# Side-chain swaps in a nanobody directed at a GNAT family acetyltransferase

An arginine on a helix of the target, a GNAT family acetyltransferase from Enterobacterales, lay at the centre of the site, surrounded by aromatic, aliphatic and acidic side chains from a nanobody (VHH) binder. All structures and effects described here were computed, with each predicted complex assessed at its interface, and none was measured.

Target sequence: WNDREIDIERNMNDDVSLFLVAEVNGQGVGTVMGGYDGHRGSAYYLGVHPEFRGRGIANALLNRLEKMLIARGCPKIQINVPEDNDMVVGMYERLGYEHADVVSLGKRLIEDEEYSVSSCPL

Starting nanobody: QVQLVESGGGLVQPGRSLRLSCAASGYLSNMDFAAWYRQAPGKQRELVASIFKYEVSIYADSVKGRFTISRDNGKNTVYLQMNSLKPEDTAVYYCNVNEKNYWGQGTQVTVSS

Structure prediction before any mutation:
């Protein structure tokens, strides 16, 4: 049943080695997951524990991800940030990220499981 | 010029431990950053672990909890303690210091029954 979700995630993210965890004194304090589809790089799930913010951990995580993407020949990384999250946008801008001059459009192909009581085939 | 020499690899059974060392020689004013990478045949070189100022370490999720990076700035040496080794950890391991394009020959780690 869950194998379908796992297979979809694997097909959408071919390189799980782009998942990084930051630690301080053995405590997990931050994460980032990246992707590269052969054209553009991406970053997802960038987060730093509130008590450890302001120490350059997000910068370190992104810098590591960016270097891994560069080694794969990736020329550009793109990220999506919720429009109402000015603090996160500001963080990326300080790291050299720029606003893209594009319109972003999406289409849901598989319904959310929360609103579907039967997502299992047969 | 900085030269890096990785050592401590070998053939071990699954579940065992190895400790890798990376000695940096030549001119090196400080070691603000150090990292271990690995590359298996036919795969891209991947980050395993890195260590920054203020004891911040970054790990690939696949090795978190099993591997620990450390360093001795007095000896210009970086270590990787690898516990609970798995066959998928088999690779040549390389170190890097201060993000410079200096690479040694690496050290082979083979985990096999």
């Amino acid at each position: 049943w869950n194998d379908r979700e796992i297979d979809i995630e694997r097909n959408m993210n071919d390189d799980v080695s782009l998942f990084l965890v930051a630690e301080v004194n053995g405590q997990g304090v931050g994460t980032v997951m990246g992707g590269y589809d052969g054209h553009r790089g991406s970053a997802y799930y960038l987060g730093v524990h509130p008590e450890f913010r302001g120490r350059g951990i997000a910068n370190a995580l992104l810098n590591r991800l960016e270097k891994m993407l560069i080694a794969r020949g990736c020329p550009k990384i793109q990220i999506n940030v919720p429009e109402d999250n000015d603090m996160v946008v500001g963080m990326y801008e300080r790291l050299g990220y720029e606003h893209a001059d594009v319109v972003s459009l999406g289409k849901r192909l598989i319904e959310d499981e929360e609103y579907s009581v039967s997502s299992c085939p047969l | 010029q900085v030269q890096l020499v990785e050592s401590g690899g070998g053939l071990v059974q699954p579940g065992r431990s190895l400790r890798l060392s990376c000695a940096a020689s030549g001119y090196l004013s400080n070691m603000d950053f150090a990292a271990w990478y690995r590359q298996a045949p036919g795969k891209q070189r991947e980050l395993v672990a890195s260590i920054f100022k203020y004891e911040v370490s970054i790990y690939a999720d696949s090795v978190k909890g099993r591997f620990t990076i450390s360093r001795d700035n007095g000896k210009n040496t970086v270590y990787l303690q690898m516990n609970s080794l798995k066959p998928e950890d088999t690779a040549v391991y390389y170190c890097n210091v201060n993000e410079k394009n200096y690479w040694g020959q690496g050290t082979q780690v083979t985990v096999s029954s």

Numbering is sequential along each chain and follows no antibody scheme. The arginine was target R64, contacted by binder F33, Y37, L47, F52, I58 and E99. Beside the helix, the backbones of binder S57, Y59 and D61 hydrogen-bonded to target strand residues E23, V21 and F19, respectively.

All swaps were in the binder. Each mutant was made from and compared with the working design, the best so far, which was initially the starting nanobody.

## S to K at position 57, Y to L at 59, E to K at 99

According to the prediction, this mutant bound far worse than the working design. It could not be placed reliably on the target. E99 in CDR3 had formed salt bridges with target R64 and K67, which lysine would probably repel, although the CDR2 swaps at the strand may also have contributed.

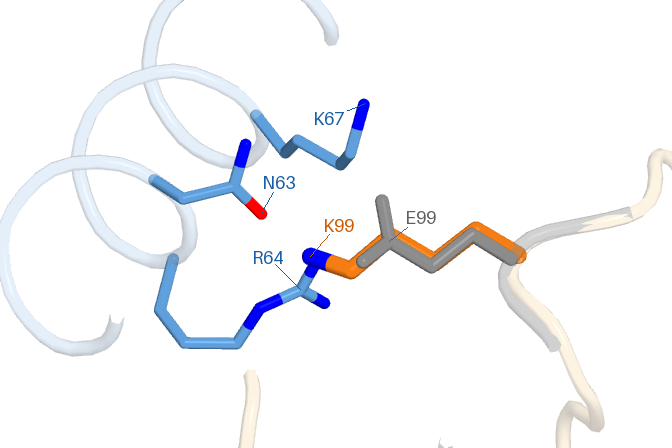
E to K at position 99, overlaid on the earlier pose near target N63, R64 and K67 (old side chain gray, new orange, target blue). The close-ups each come from a single predicted structure, whose polar contacts are dashed; the text counts only contacts that most of the models share.

## F to Y at position 33, S to T at 50, S to T at 57

This mutant was likely a much poorer binder, with no dependable pose. F33 in CDR1 had rested against target R64, and S50 in CDR2 had grazed it. Each swap added only a hydroxyl or methyl group, and the contacts did not explain so large a loss.

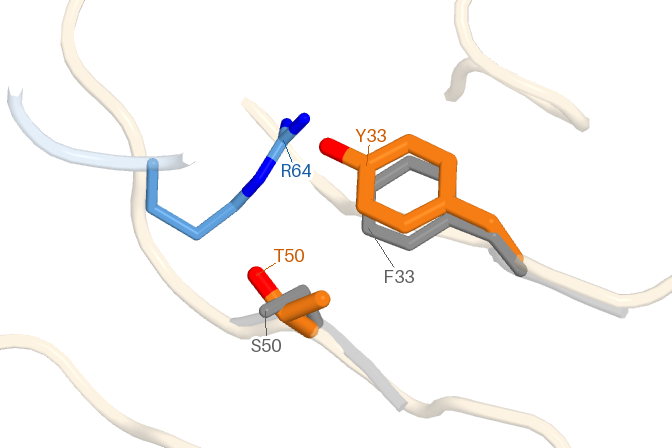
F to Y at position 33 and S to T at 50, overlaid near target R64.

## S to Y at position 50, S to Q at 57, I to L at 58

Following these swaps, the modelled complex was far less stable. Its geometry was uncertain. Binder I58 had nestled between strand and helix, against target L20, A22, A60, L61 and R64. Leucine's different branching or tyrosine's bulk may have disturbed that fit.

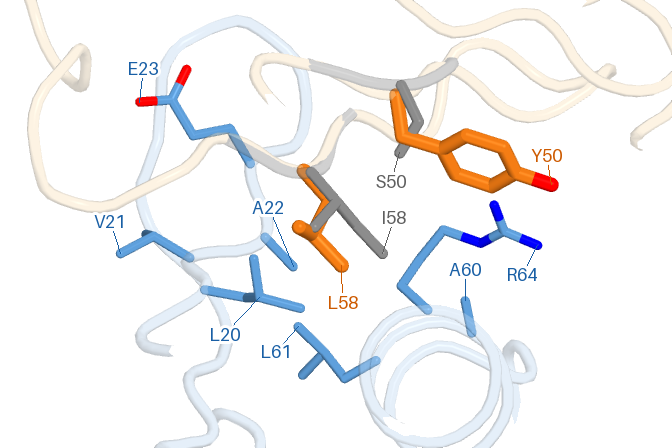
I to L at position 58 and S to Y at 50, overlaid near target L20, A22, L61 and R64.

## S to Y at position 57, Y to Q at 59

These swaps sharply decreased predicted affinity and left the pose undefined. Both positions had bonded to the target strand through backbone atoms, which the new residues retained. However, glutamine lacked the ring that binder Y59 had laid against target E23.

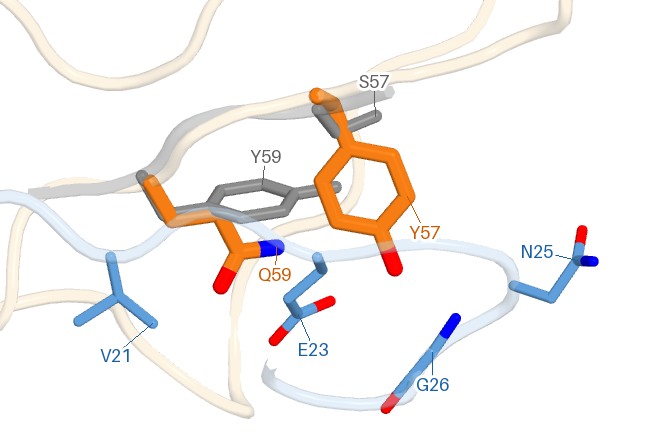
Y to Q at position 59 and S to Y at 57, overlaid near target V21 and E23.

## S to H at position 57, Y to L at 59

Predicted affinity fell steeply, and no reliable arrangement emerged. Leucine offered a hydrophobic surface but no flat ring for target E23, while histidine added bulk beside the paired backbones. Either could have been responsible.

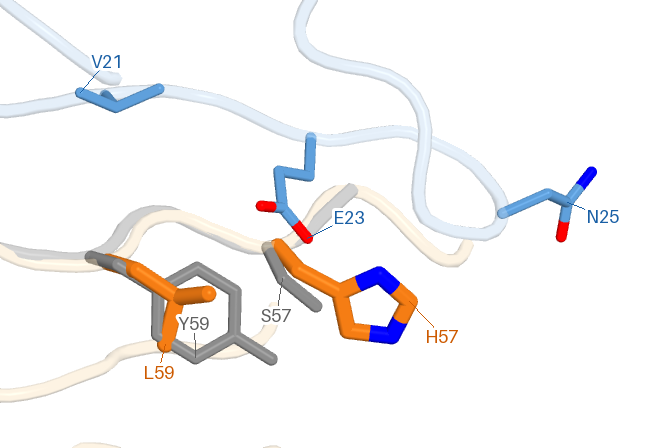
Y to L at position 59 and S to H at 57, overlaid near target V21 and E23.

## V to P at position 56, S to L at 57

The mutant was predicted to bind far worse, without a credible pose. Binder V56 had made a hydrophobic contact with target I57. Proline restricts the backbone and may have distorted CDR2 just before its pairing with target E23.

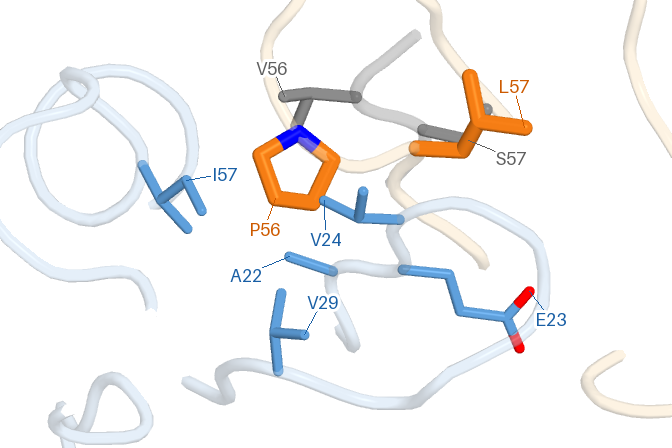
V to P at position 56 and S to L at 57, overlaid near target E23 and I57.

## F to W at position 52, S to G at 57, I to L at 58

This combination was likely a far poorer binder, and its placement was unresolved. Binder F52 had lain against target A60 and R64. Tryptophan may have crowded the helix, glycine loosened the strand pairing, or leucine fitted the neighbouring hydrophobic patch less well.

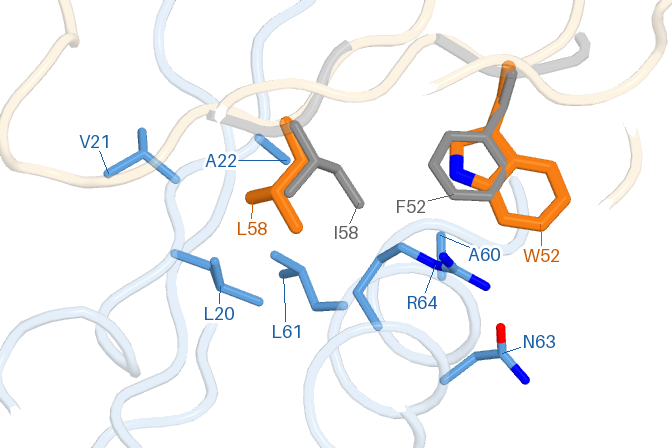
I to L at position 58 and F to W at 52, overlaid near target L20, A60, L61 and R64.

## F to R at position 33, Y to F at 59, E to L at 99

After these swaps, the computed complex was much less stable. No trustworthy pose remained. The mutant introduced a positive charge near target R64 and removed the acid paired with R64 and K67, a plausible electrostatic penalty. Position 59 lost only its hydroxyl.

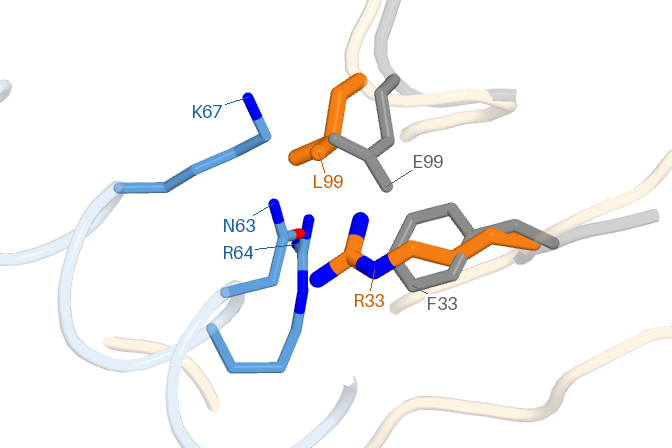
E to L at position 99 and F to R at 33, overlaid near target R64 and K67.

## S to H at position 50, S to A at 57, Y to L at 59

These changes greatly lowered predicted affinity, leaving the binder's location uncertain. Alanine added no bulk, so crowding at position 57 was an unlikely cause. Histidine near target R64 and loss of the ring against target E23 remained candidates.

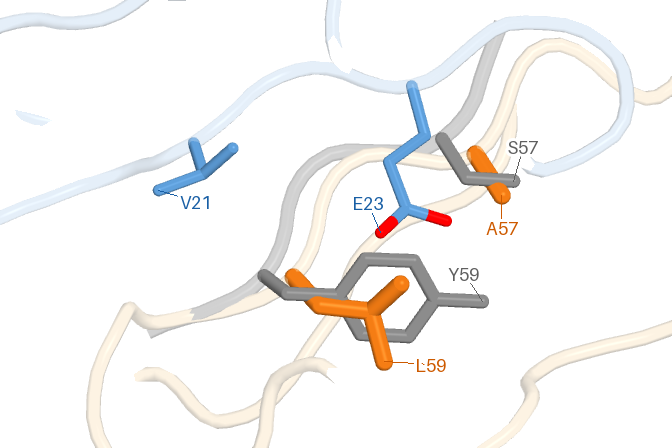
Y to L at position 59 and S to A at 57, overlaid near target V21 and E23.

## S to F at position 50, Y to V at 59

Predicted affinity dropped markedly, with no convincing pose, even though binder S57 was intact. Valine suits strands but probably covered less of target E23 than tyrosine, and phenylalanine may have been too large beside target R64.

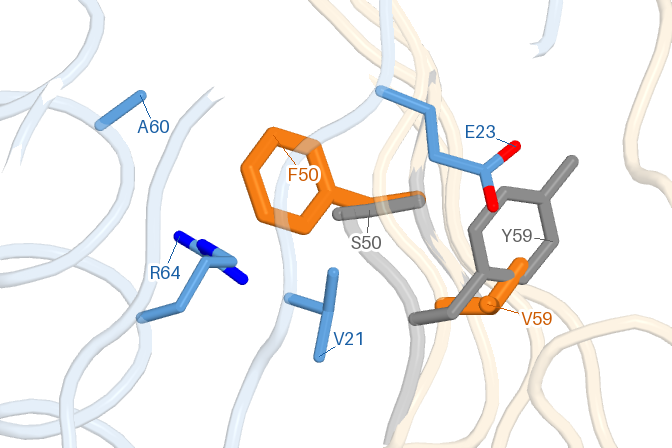
Y to V at position 59 and S to F at 50, overlaid near target V21, E23, A60 and R64.

## F to Q at position 52, V to I at 56

According to the prediction, this mutant bound better, and it became the working design. Binder I56 kept the contact with target I57, where its extra carbon may have improved hydrophobic packing. Yet Q52 only brushed target A60, giving up the ring's contact with R64, and binder K64 lost its salt bridge to target E23. The contacts therefore did not clearly explain the gain.

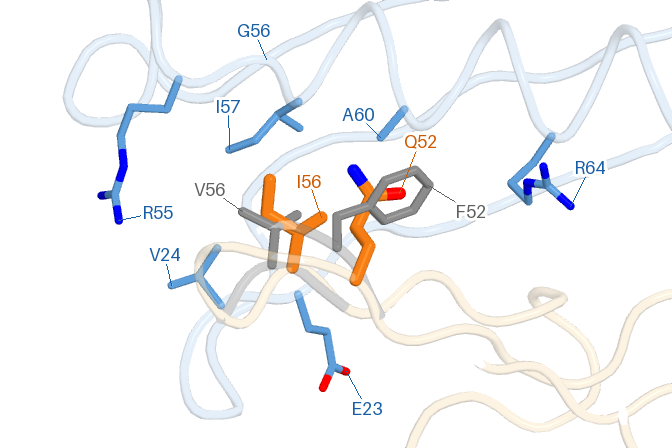
V to I at position 56 and F to Q at 52, with target I57, A60 and R64.

## F to I at position 33, E to G at 55

This mutant was likely a much poorer binder than the new working design, and lacked a reliable pose. Isoleucine removed the ring against target R64. Binder E55 had only skimmed target E23, V24 and N25, so any harm from glycine may have come through greater CDR2 flexibility.

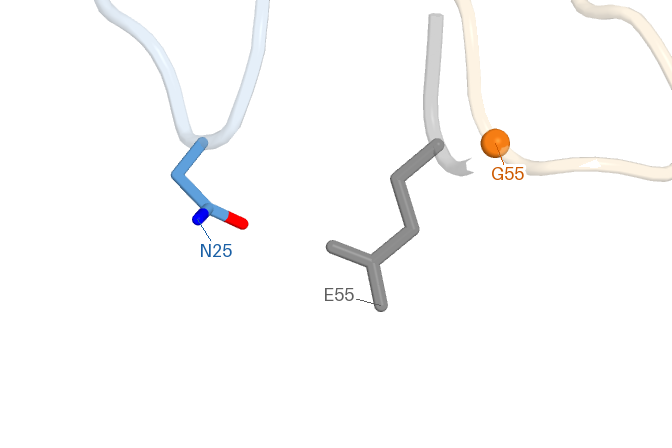
E to G at position 55, with target N25.

## E to I at position 55, S to P at 57, Y to N at 59

Following these swaps, the modelled complex was far less stable and had no settled geometry. Proline lacks an amide hydrogen and could have broken the backbone pairing with target E23. The mutant also lost the ring at 59 and the polar group near target N25.

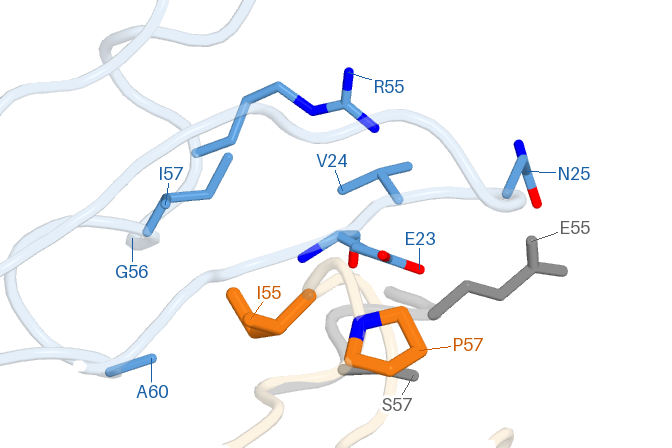
E to I at position 55 and S to P at 57, overlaid near target E23, V24 and N25.

## E to W at position 55, Y to G at 59

This pair strongly decreased predicted affinity, and the binder could not be positioned with confidence. Glycine removed the side chain against target E23 and may have weakened the pairing with V21. Tryptophan put a large ring near the target's N25 loop.

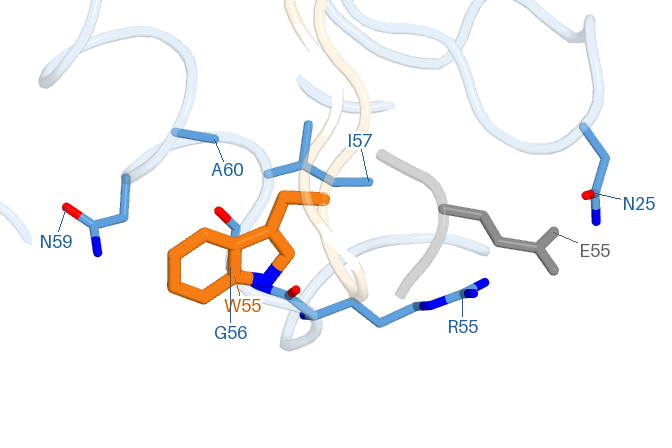
E to W at position 55, overlaid near target N25, R55 and I57.

## F to P at position 33, E to Q at 55

Predicted affinity went down, although a pose was retained. Binder Q55 kept the light contacts with target E23, V24 and N25, whereas P33 only grazed R64. Reduced packing there, a constrained CDR1 or the lost negative charge may have contributed.

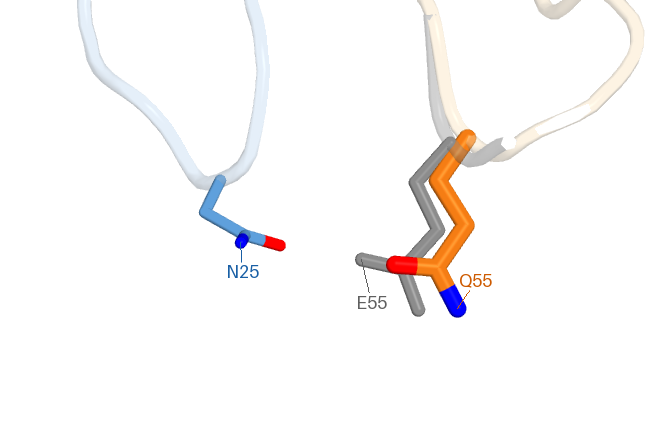
E to Q at position 55, with target N25.

## S to E at position 50, S to R at 57

The mutant was predicted to bind worse. Binder E50 gained a salt bridge to target R64, and R57 preserved the backbone bond to target E23. However, binder F33 no longer lay against R64, nor binder L47 against target M68, suggesting that the new charge pair came at the expense of packing.

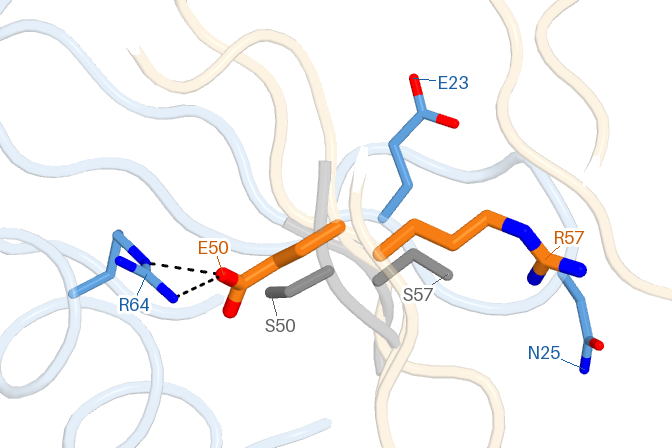
S to R at position 57 and S to E at 50, with target E23, N25 and R64.

## F to I at position 33, S to R at 57

This mutant was likely a poorer binder. R57 again kept the backbone bond to target E23, showing that it did not require serine, but formed no salt bridge with that acid. Binder I33 made only marginal contact with target R64. Neither swap's effect was isolated.

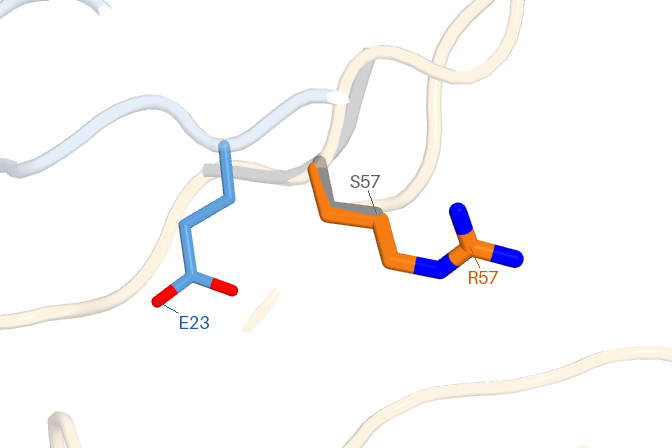
S to R at position 57, with target E23.

## F to I at position 33, Q to F at 52, E to D at 99

Following these swaps, the modelled complex was more stable, and the mutant became the working design. Restored F52 again lay against target A60 and R64, while I33 only brushed N63 and R64. The shorter D99 retained the salt bridges to target R64 and K67. Binder S50 now touched R64 closely and hydrogen-bonded to it, whereas binder Y37 lost its bond. The ring at 52 may have compensated for the one removed at 33, but no single swap could be credited.

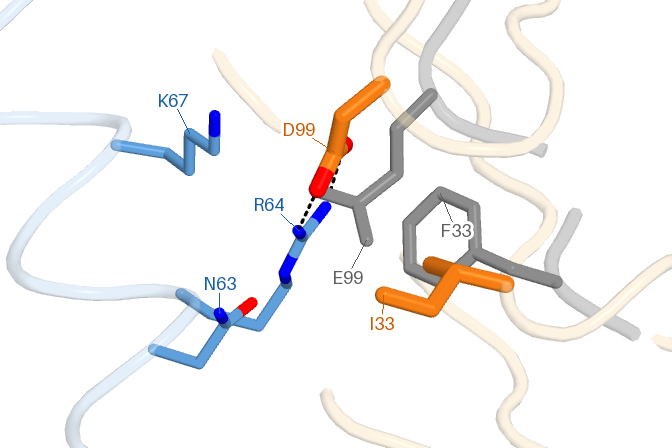
E to D at position 99 and F to I at 33, with target N63, R64 and K67.

## The final design

The last mutant was the best overall and was predicted to bind far better than the starting nanobody, with moderate confidence in its interface. It carried F to I at position 33, V to I at 56 and E to D at 99.

Final nanobody: QVQLVESGGGLVQPGRSLRLSCAASGYLSNMDIAAWYRQAPGKQRELVASIFKYEISIYADSVKGRFTISRDNGKNTVYLQMNSLKPEDTAVYYCNVNDKNYWGQGTQVTVSS

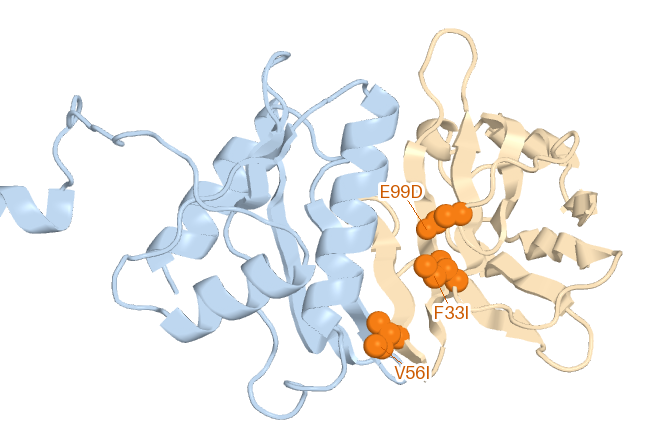
The whole final complex, with the target pale blue, the binder pale orange and side chains differing from the start as orange spheres.

## What the predictions favored

Along the target strand, the predictions favored backbone pairing through binder S57, Y59 and D61, with I58 wedged between strand and helix and isoleucine at 56 against target I57. Around target R64, they favored a small hydrogen-bonding residue at binder position 50, phenylalanine at 52 in the final combination, and an acid at 99 that also reached target K67. At the margins, binder L47 covered target R64 and M68, Q44 met target R72, and E55 hydrogen-bonded to target N25.

They disfavored mutants with bulky residues at 50, positive charges facing R64, or proline or glycine in the CDR2 contact segment. Every mutant that replaced binder S50, E55, S57, I58 or Y59 fared worse. Because swaps always came in groups, these preferences remained inferences, and isoleucine at 33 appeared in both improved and weakened mutants.